The target is a sigma-70 family RNA polymerase sigma factor from Chitinophaga, possibly just one domain of it.

Target sequence: MNNHVRENESAILLSRVALGDEQAFTALFDQWHTFLATHIFRITASRQLAEEVVQDVFLKIWHNRATLTEITHIRAYLLTMSKNHALNALQKKVREYRQWEQWAREHTMVADQPDPSASMYSLIDDAIDKLSPRQKEIWLLHRHQRMTYQEIAAHLGIGRETVKTHLESAVRAISRHVRLQLAITTAAICMLQ

Starting minibinder sequence: MSKELKKMVEKVYKEIMKDIKEYFGGVLSDEEIKEYEKIFKELFKEALKNEFLAISFIIDFLL

In silico complex, binder last:
């Protein structure tokens, strides 16, 4: 891959973005999105936070677009912004956990209830059961048998990108289901106060 | 909290800490690495305090 070609194309796009060219901004985002999301995922250990941080970085770029012509090393610029936004996102997550812990401690009088962890495993199992047969198979191979994308692809006789697509869809579906059920349970507990 | 849920939180945390040590050398300064390690340690401590946070931690960082 010609890194110099990518940097030259970005310099042209940056000049256009600085003038308010929305199509140039979309092209810049598309050019750098995967690189940044991968890097931020390694920093935050979270796909959800990585997507939020990439979006925040590019919103900041658009907001400050008049200064983009001053950038000489776009890759380093994007990586520095990504680190700062990733740190802020993780610090926000700590505050969210602490606020939730404080609330939960005030309501732990119901913590003497039978094994709520069994109920949570049931929520995850329910979410897995709602996956398509292919998504469920890939999910179980990856999470239960600890297979890499490449190993799953070889095992099922499909492409690695197909495995990645199915696994990402499965992760999103499981997360959505579990978070929805947790929100419903939390709301019900608050209503019983 | 069940022993199985606690073990899962610990496993996720150990994987995060391993990745920090393996990936960030050369990308982050030693001070930045320590700051990230501190933040993840705080998240881990909070996650062990109740089942909702333990599950949230697993969802946030495993999924």
């Amino acid at each position: 891959m010609n890194n110099h070609v990518r940097e030259n194309e970005s310099a042209i796009l940056l000049s256009r973005v600085a003038l308010g060219d929305e199509q140039a901004f979309t092209a810049l985002f598309d050019q750098w999105h995967t690189f940044l999301a991968t890097h931020i995922f390694r920093i935050t250990a979270s796909r959800q936070l990585a997507e939020e941080v990439v979006q925040d970085v590019f919103l900041k770029i658009w907001h400050n677009r008049a200064t983009l012509t001053e950038i000489t090393h776009i890759r380093a610029y994007l990586l520095t912004m990504s680190k700062n936004h990733a740190l802020n996102a993780l610090q926000k997550k700590v505050r969210e956990y602490r606020q939730w812990e404080q609330w939960a401690r005030e309501h732990t009088m119901v913590a003497d209830q039978p094994d709520p962890s069994a109920s949570m495993y049931s929520l995850i199992d329910d979410a897995i059961d709602k996956l398509s047969p292919r998504q469920k198979e890939i999910w179980l191979l990856h999470r239960h048998q600890r297979m890499t994308y490449q190993e799953i692809a070889a095992h099922l006789g499909i492409g690695r990108e197909t495995v990645k697509t199915h696994l990402e869809s499965a992760v999103r579906a499981i997360s959505r289901h579990v978070r929805l059920q947790l929100a419903i349970t939390t709301a019900a507990i608050c209503m019983l106060q | 909290m069940s022993k199985e849920l606690k073990k899962m939180v610990e496993k996720v945390y150990k994987e995060i800490m391993k990745d920090i040590k393996e990936y960030f050398g050369g990308v982050l300064s030693d001070e930045e690495i320590k700051e990230y390690e501190k933040i993840f340690k705080e998240l881990f401590k909070e996650a062990l305090k109740n089942e909702f946070l333990a599950i949230s931690f697993i969802i946030d960082f495993l999924l």

All structures and outcomes here are computed predictions, not experimental measurements.

## Round 1: K49Y, D60V

The predicted verdict on K49Y with D60V is greatly reduced binding. In the starting design, binder K49 rests against target E101, while binder D60 forms salt bridges with target K93 and R179 and hydrogen bonds with Y97 and S46. Valine cannot pair with those charges, a plausible cause, but the variant cannot be placed reliably and either change could be responsible. The starting design remains the parent sequence.

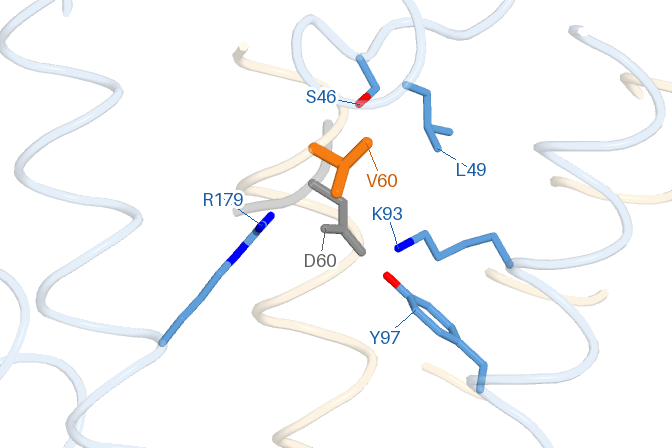
D60V overlaid on the earlier pose near target K93, Y97 and R179, with the old side chain gray, the new one orange and target residues blue. The close-ups each come from a single predicted structure, whose polar contacts are dashed; the text goes by what most predictions agree on, which may be fewer bonds.

## Round 2: L62S

Modelled with the target, the L62S variant appears to be a stronger binder. Neither side chain makes a steady contact, and other contacts shift both ways, so the gain has no clear explanation. L62S enters the parent sequence.

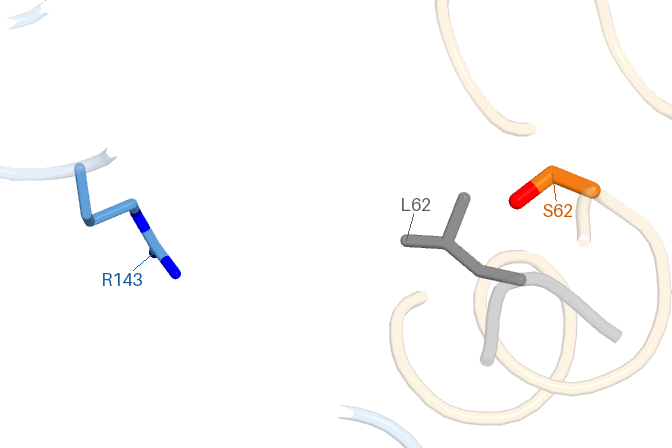
L62S with target R143.

## Round 3: F24Y, F52I, L63A

Swapped into the parent sequence, F24Y, F52I and L63A leave predicted binding about the same. The new tyrosine adds hydrogen bonds to the backbone of target R42 and I43. Binder I52 retains target W100 but loses M120, V178 and L182, and A63 gives up only a glancing contact. Gains and losses may cancel, and nothing is kept.

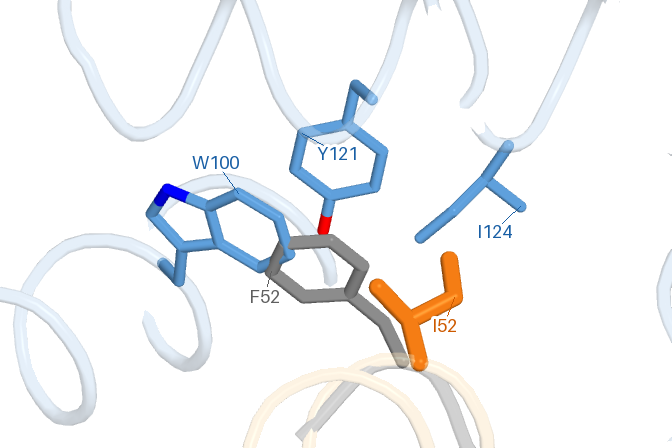
F52I with target W100, Y121 and I124.

## Round 4: F24S, E35K, E51P

After F24S, E35K and E51P, predicted affinity is higher. Binder position 24 lets go of target R42 and I43, position 51 leaves Y121, and position 35 still touches L87. Meanwhile, binder Y23 and L28 reach target I43, and binder V27 forms a backbone hydrogen bond with target K83. The smaller serine may let its neighbors settle closer, though no change is tested alone. All three are carried forward.

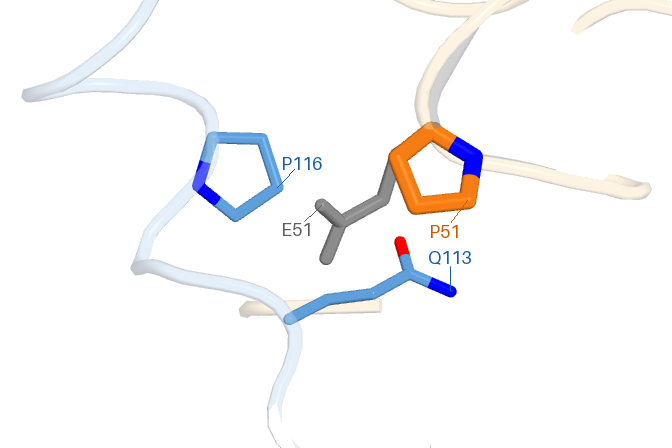
E51P with target Q113 and P116.

## Round 5: L5M, I59M, D60G

Against the parent sequence, the L5M, I59M, D60G variant is predicted to bind far more weakly. Binder position 5 makes no steady contact either way, and M59 loses target S175. Glycine at 60 bonds through the backbone with target S46, but the side-chain links to K93, R179 and Y97 vanish, which again points to the aspartate. The variant is dropped.

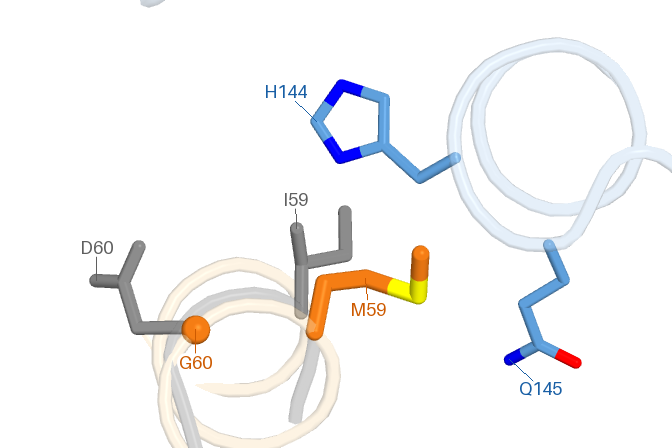
D60G and I59M with target H144 and Q145.

## Round 6: K49A, P51H, D60M

For the K49A, P51H, D60M variant, modelled binding deteriorates sharply. No dependable pose emerges. In the parent sequence, binder K49 touches target E101 and P51 has no steady partner. Methionine offers bulk at 60 but no charge, consistent with a need for the salt bridges. The parent sequence stands.

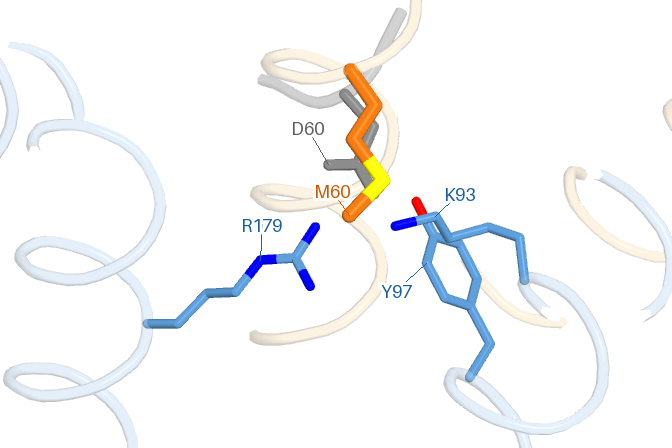
D60M overlaid on the earlier pose near target K93, Y97 and R179.

## Round 7: M17I

The computed verdict on M17I is essentially unchanged binding. This first-helix position has no steady contact with either side chain, and the few contacts lost elsewhere seem to matter little. The binder keeps M17.

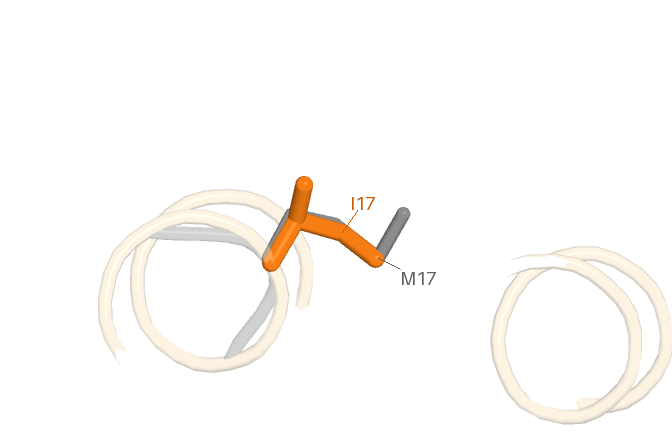
M17I, with no target residue close enough to draw.

## Round 8: S56Q

In the modelled complex, the S56Q variant seems to bind much as before. Glutamine in the binder's third helix still lies against target Y97, although a backbone hydrogen bond to it disappears. That bond looks dispensable, but the change is not adopted.

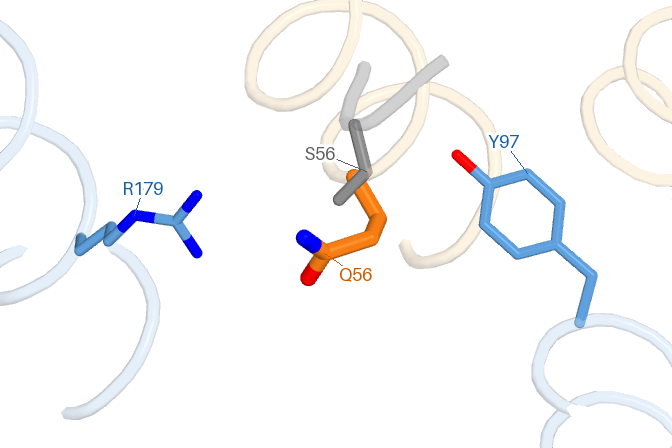
S56Q with target Y97 and R179.

## Round 9: I16K, E46L, K49Q

Introduced together, I16K, E46L and K49Q impair predicted binding. Binder K16 still touches target A45. Leucine at 46 retains contact with target Y97 and R98 and removes a like-charge pairing with E101, but forfeits the salt bridge to R98. Binder Q49 only grazes E101. Lost charge complementarity may explain the decline, and the changes are discarded.

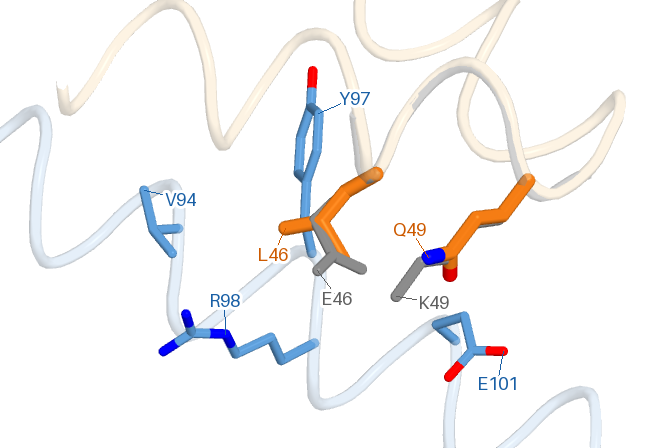
E46L and K49Q with target Y97, R98 and E101.

## Round 10: S2R, E4I, F61Y

After S2R, E4I and F61Y, expected affinity is much lower. Binder positions 2 and 4 have no steady contacts before or after. At 61, tyrosine retains target A45 and S46 but trades L90 for T44. Its hydroxyl may suit this snug site poorly, although so modest a shift does not fully explain the drop. None is retained.

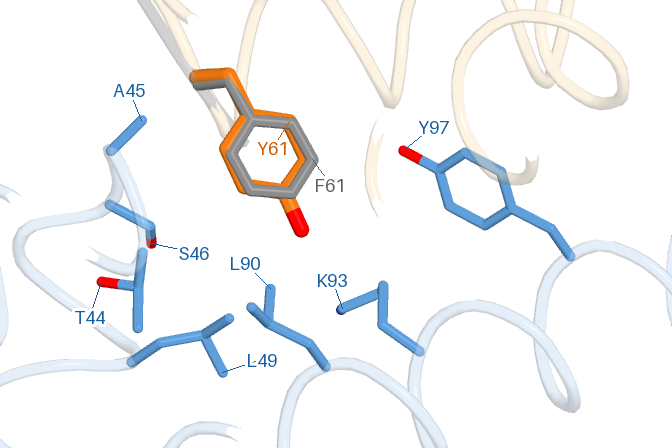
F61Y with target T44, A45, S46 and L90.

## Round 11: V27I, L43Y, F57M

Compared with the parent sequence, the V27I, L43Y, F57M variant binds far more weakly in the prediction. Its position on the target is uncertain. Previously, binder V27 bonded to target K83, binder L43 nestled among target K93, V94 and Y97, and binder F57 leaned on Y97. Reshaping two partners of that tyrosine may spoil the fit. The parent sequence stays.

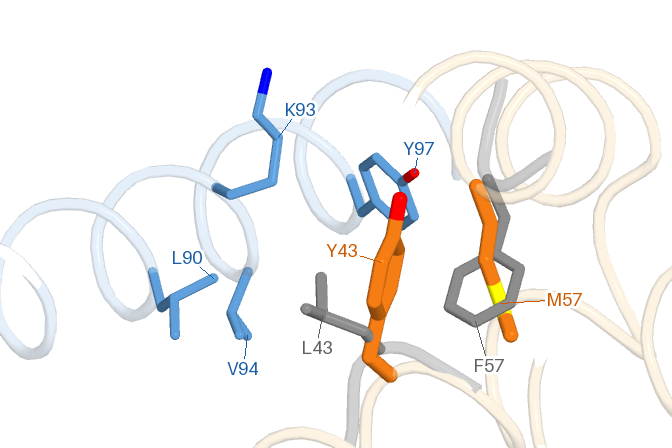
L43Y and F57M overlaid on the earlier pose near target K93, V94 and Y97.

## Round 12: I20M, L43M, P51L

With I20M, L43M and P51L, predicted binding falls steeply. Again the model finds no reliable pose. Binder I20 only brushed the target and P51 had no steady contact, so suspicion falls on position 43. Leucine's branched shape may fit where methionine and tyrosine do not, though neither is tried alone. The variant is set aside.

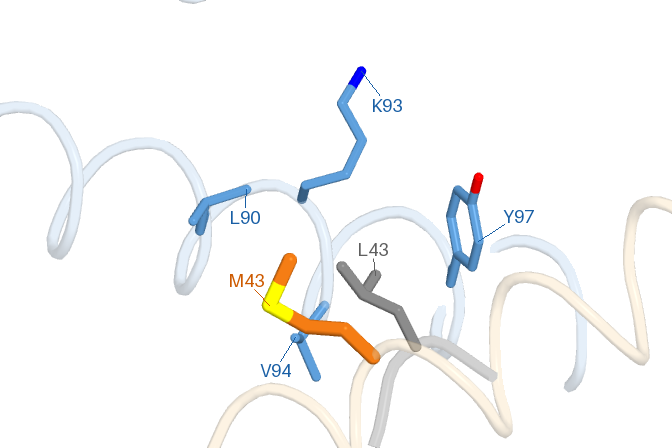
L43M overlaid on the earlier pose near target K93, V94 and Y97.

## Round 13: F40L, L53W

The modelled verdict on F40L with L53W is severely reduced binding. Binder L40 retains target L90 but loses T44. Tryptophan at 53 trades target E101 for E96 and bonds to the Y97 backbone, while binder E42 loses its salt bridge to target R98. The bulky ring may displace its neighbors, or the smaller leucine may leave a gap. Neither is kept.

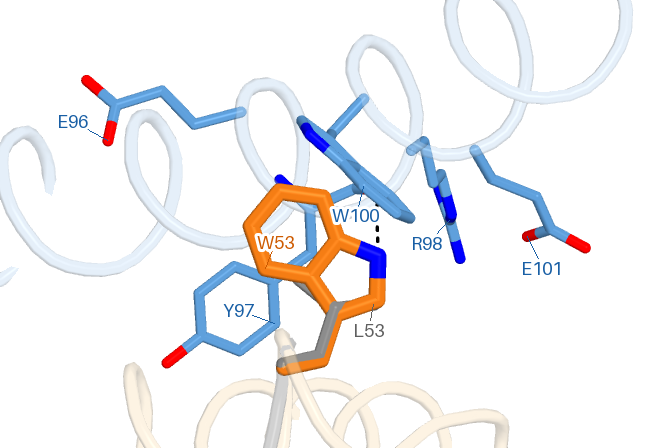
L53W with target E96, Y97, W100 and E101.

## Round 14: D19E, I39V

Modelled on the target, the D19E, I39V variant looks like a stronger binder. Binder D19 only skimmed target R42, whereas glutamate, one carbon longer, forms a salt bridge with it. Binder V39 releases target L87 but retains L90 and Q91. Binder Y36 gains a hydrogen bond to the L87 backbone, and the binder's tail settles against target A45. The salt bridge is a likely contributor, but its effect is not isolated. Both changes join the parent sequence.

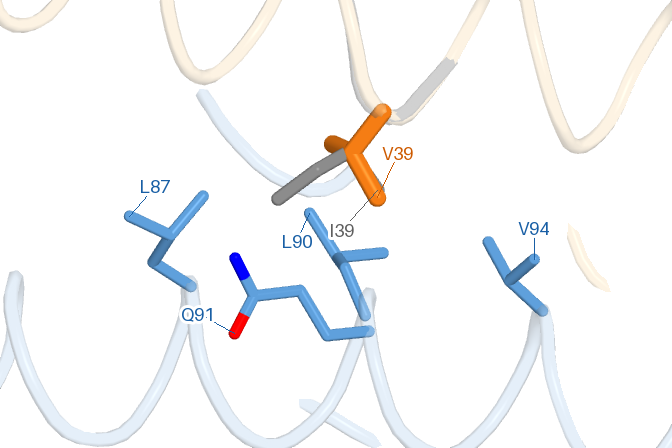
I39V with target L87, L90 and Q91.

## Round 15: V27A, D60S, L63Q

Placed in the parent sequence, V27A, D60S and L63Q weaken predicted binding. Binder A27 loses target H39 and L79, and binder Q63 leaves target F41 and A45. Serine at 60 retains the backbone bond to target S46 but loses the links to K93, R179 and Y97. Any of these losses could contribute, and the variant is rejected.

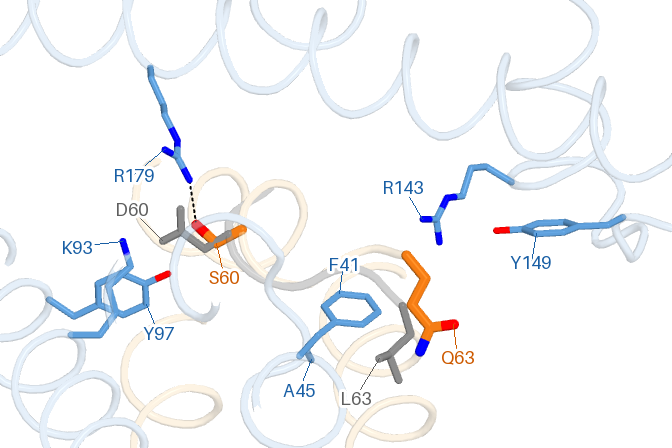
D60S and L63Q with target F41, A45, K93, Y97 and R179.

## The resulting design

The best design comes from round 14 and carries D19E, F24S, E35K, I39V, E51P and L62S. It is predicted to bind far better than the start, with a confidently modelled interface.

Final sequence: MSKELKKMVEKVYKEIMKEIKEYSGGVLSDEEIKKYEKVFKELFKEALKNPFLAISFIIDFSL

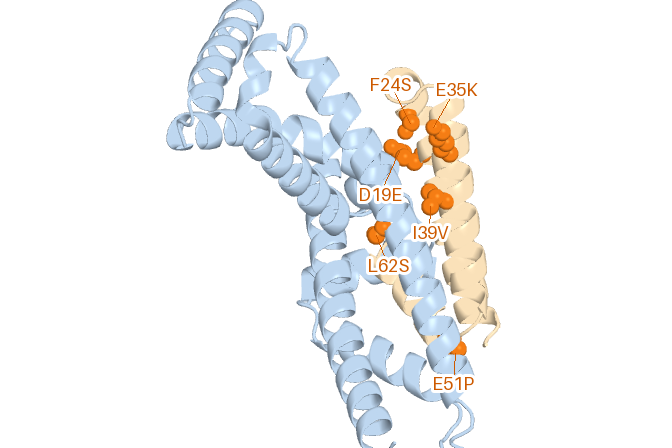
The final complex, with the target pale blue, the binder pale orange and side chains that differ from the start as orange spheres.

## What this target wants

The predictions favor acidic binder residues facing the target's basic ones: E19 at R42, E32 at K83, E42 and E46 at R98, and especially D60 between K93 and R179. Every variant lacking D60 fares worse, though each also carries other changes.

They also favor closely fitted hydrophobic side chains. Binder Y36, V39, F40 and F61 gather around target L90, while binder L43, L53 and F57 surround target Y97. Binder position 24 can be small, and serine is preferred to leucine at 62.

The models argue against neutralizing binder positions 46 and 60, replacing L43 or K49, or enlarging L53 and F61, with the caution that all of this evidence comes from combined changes.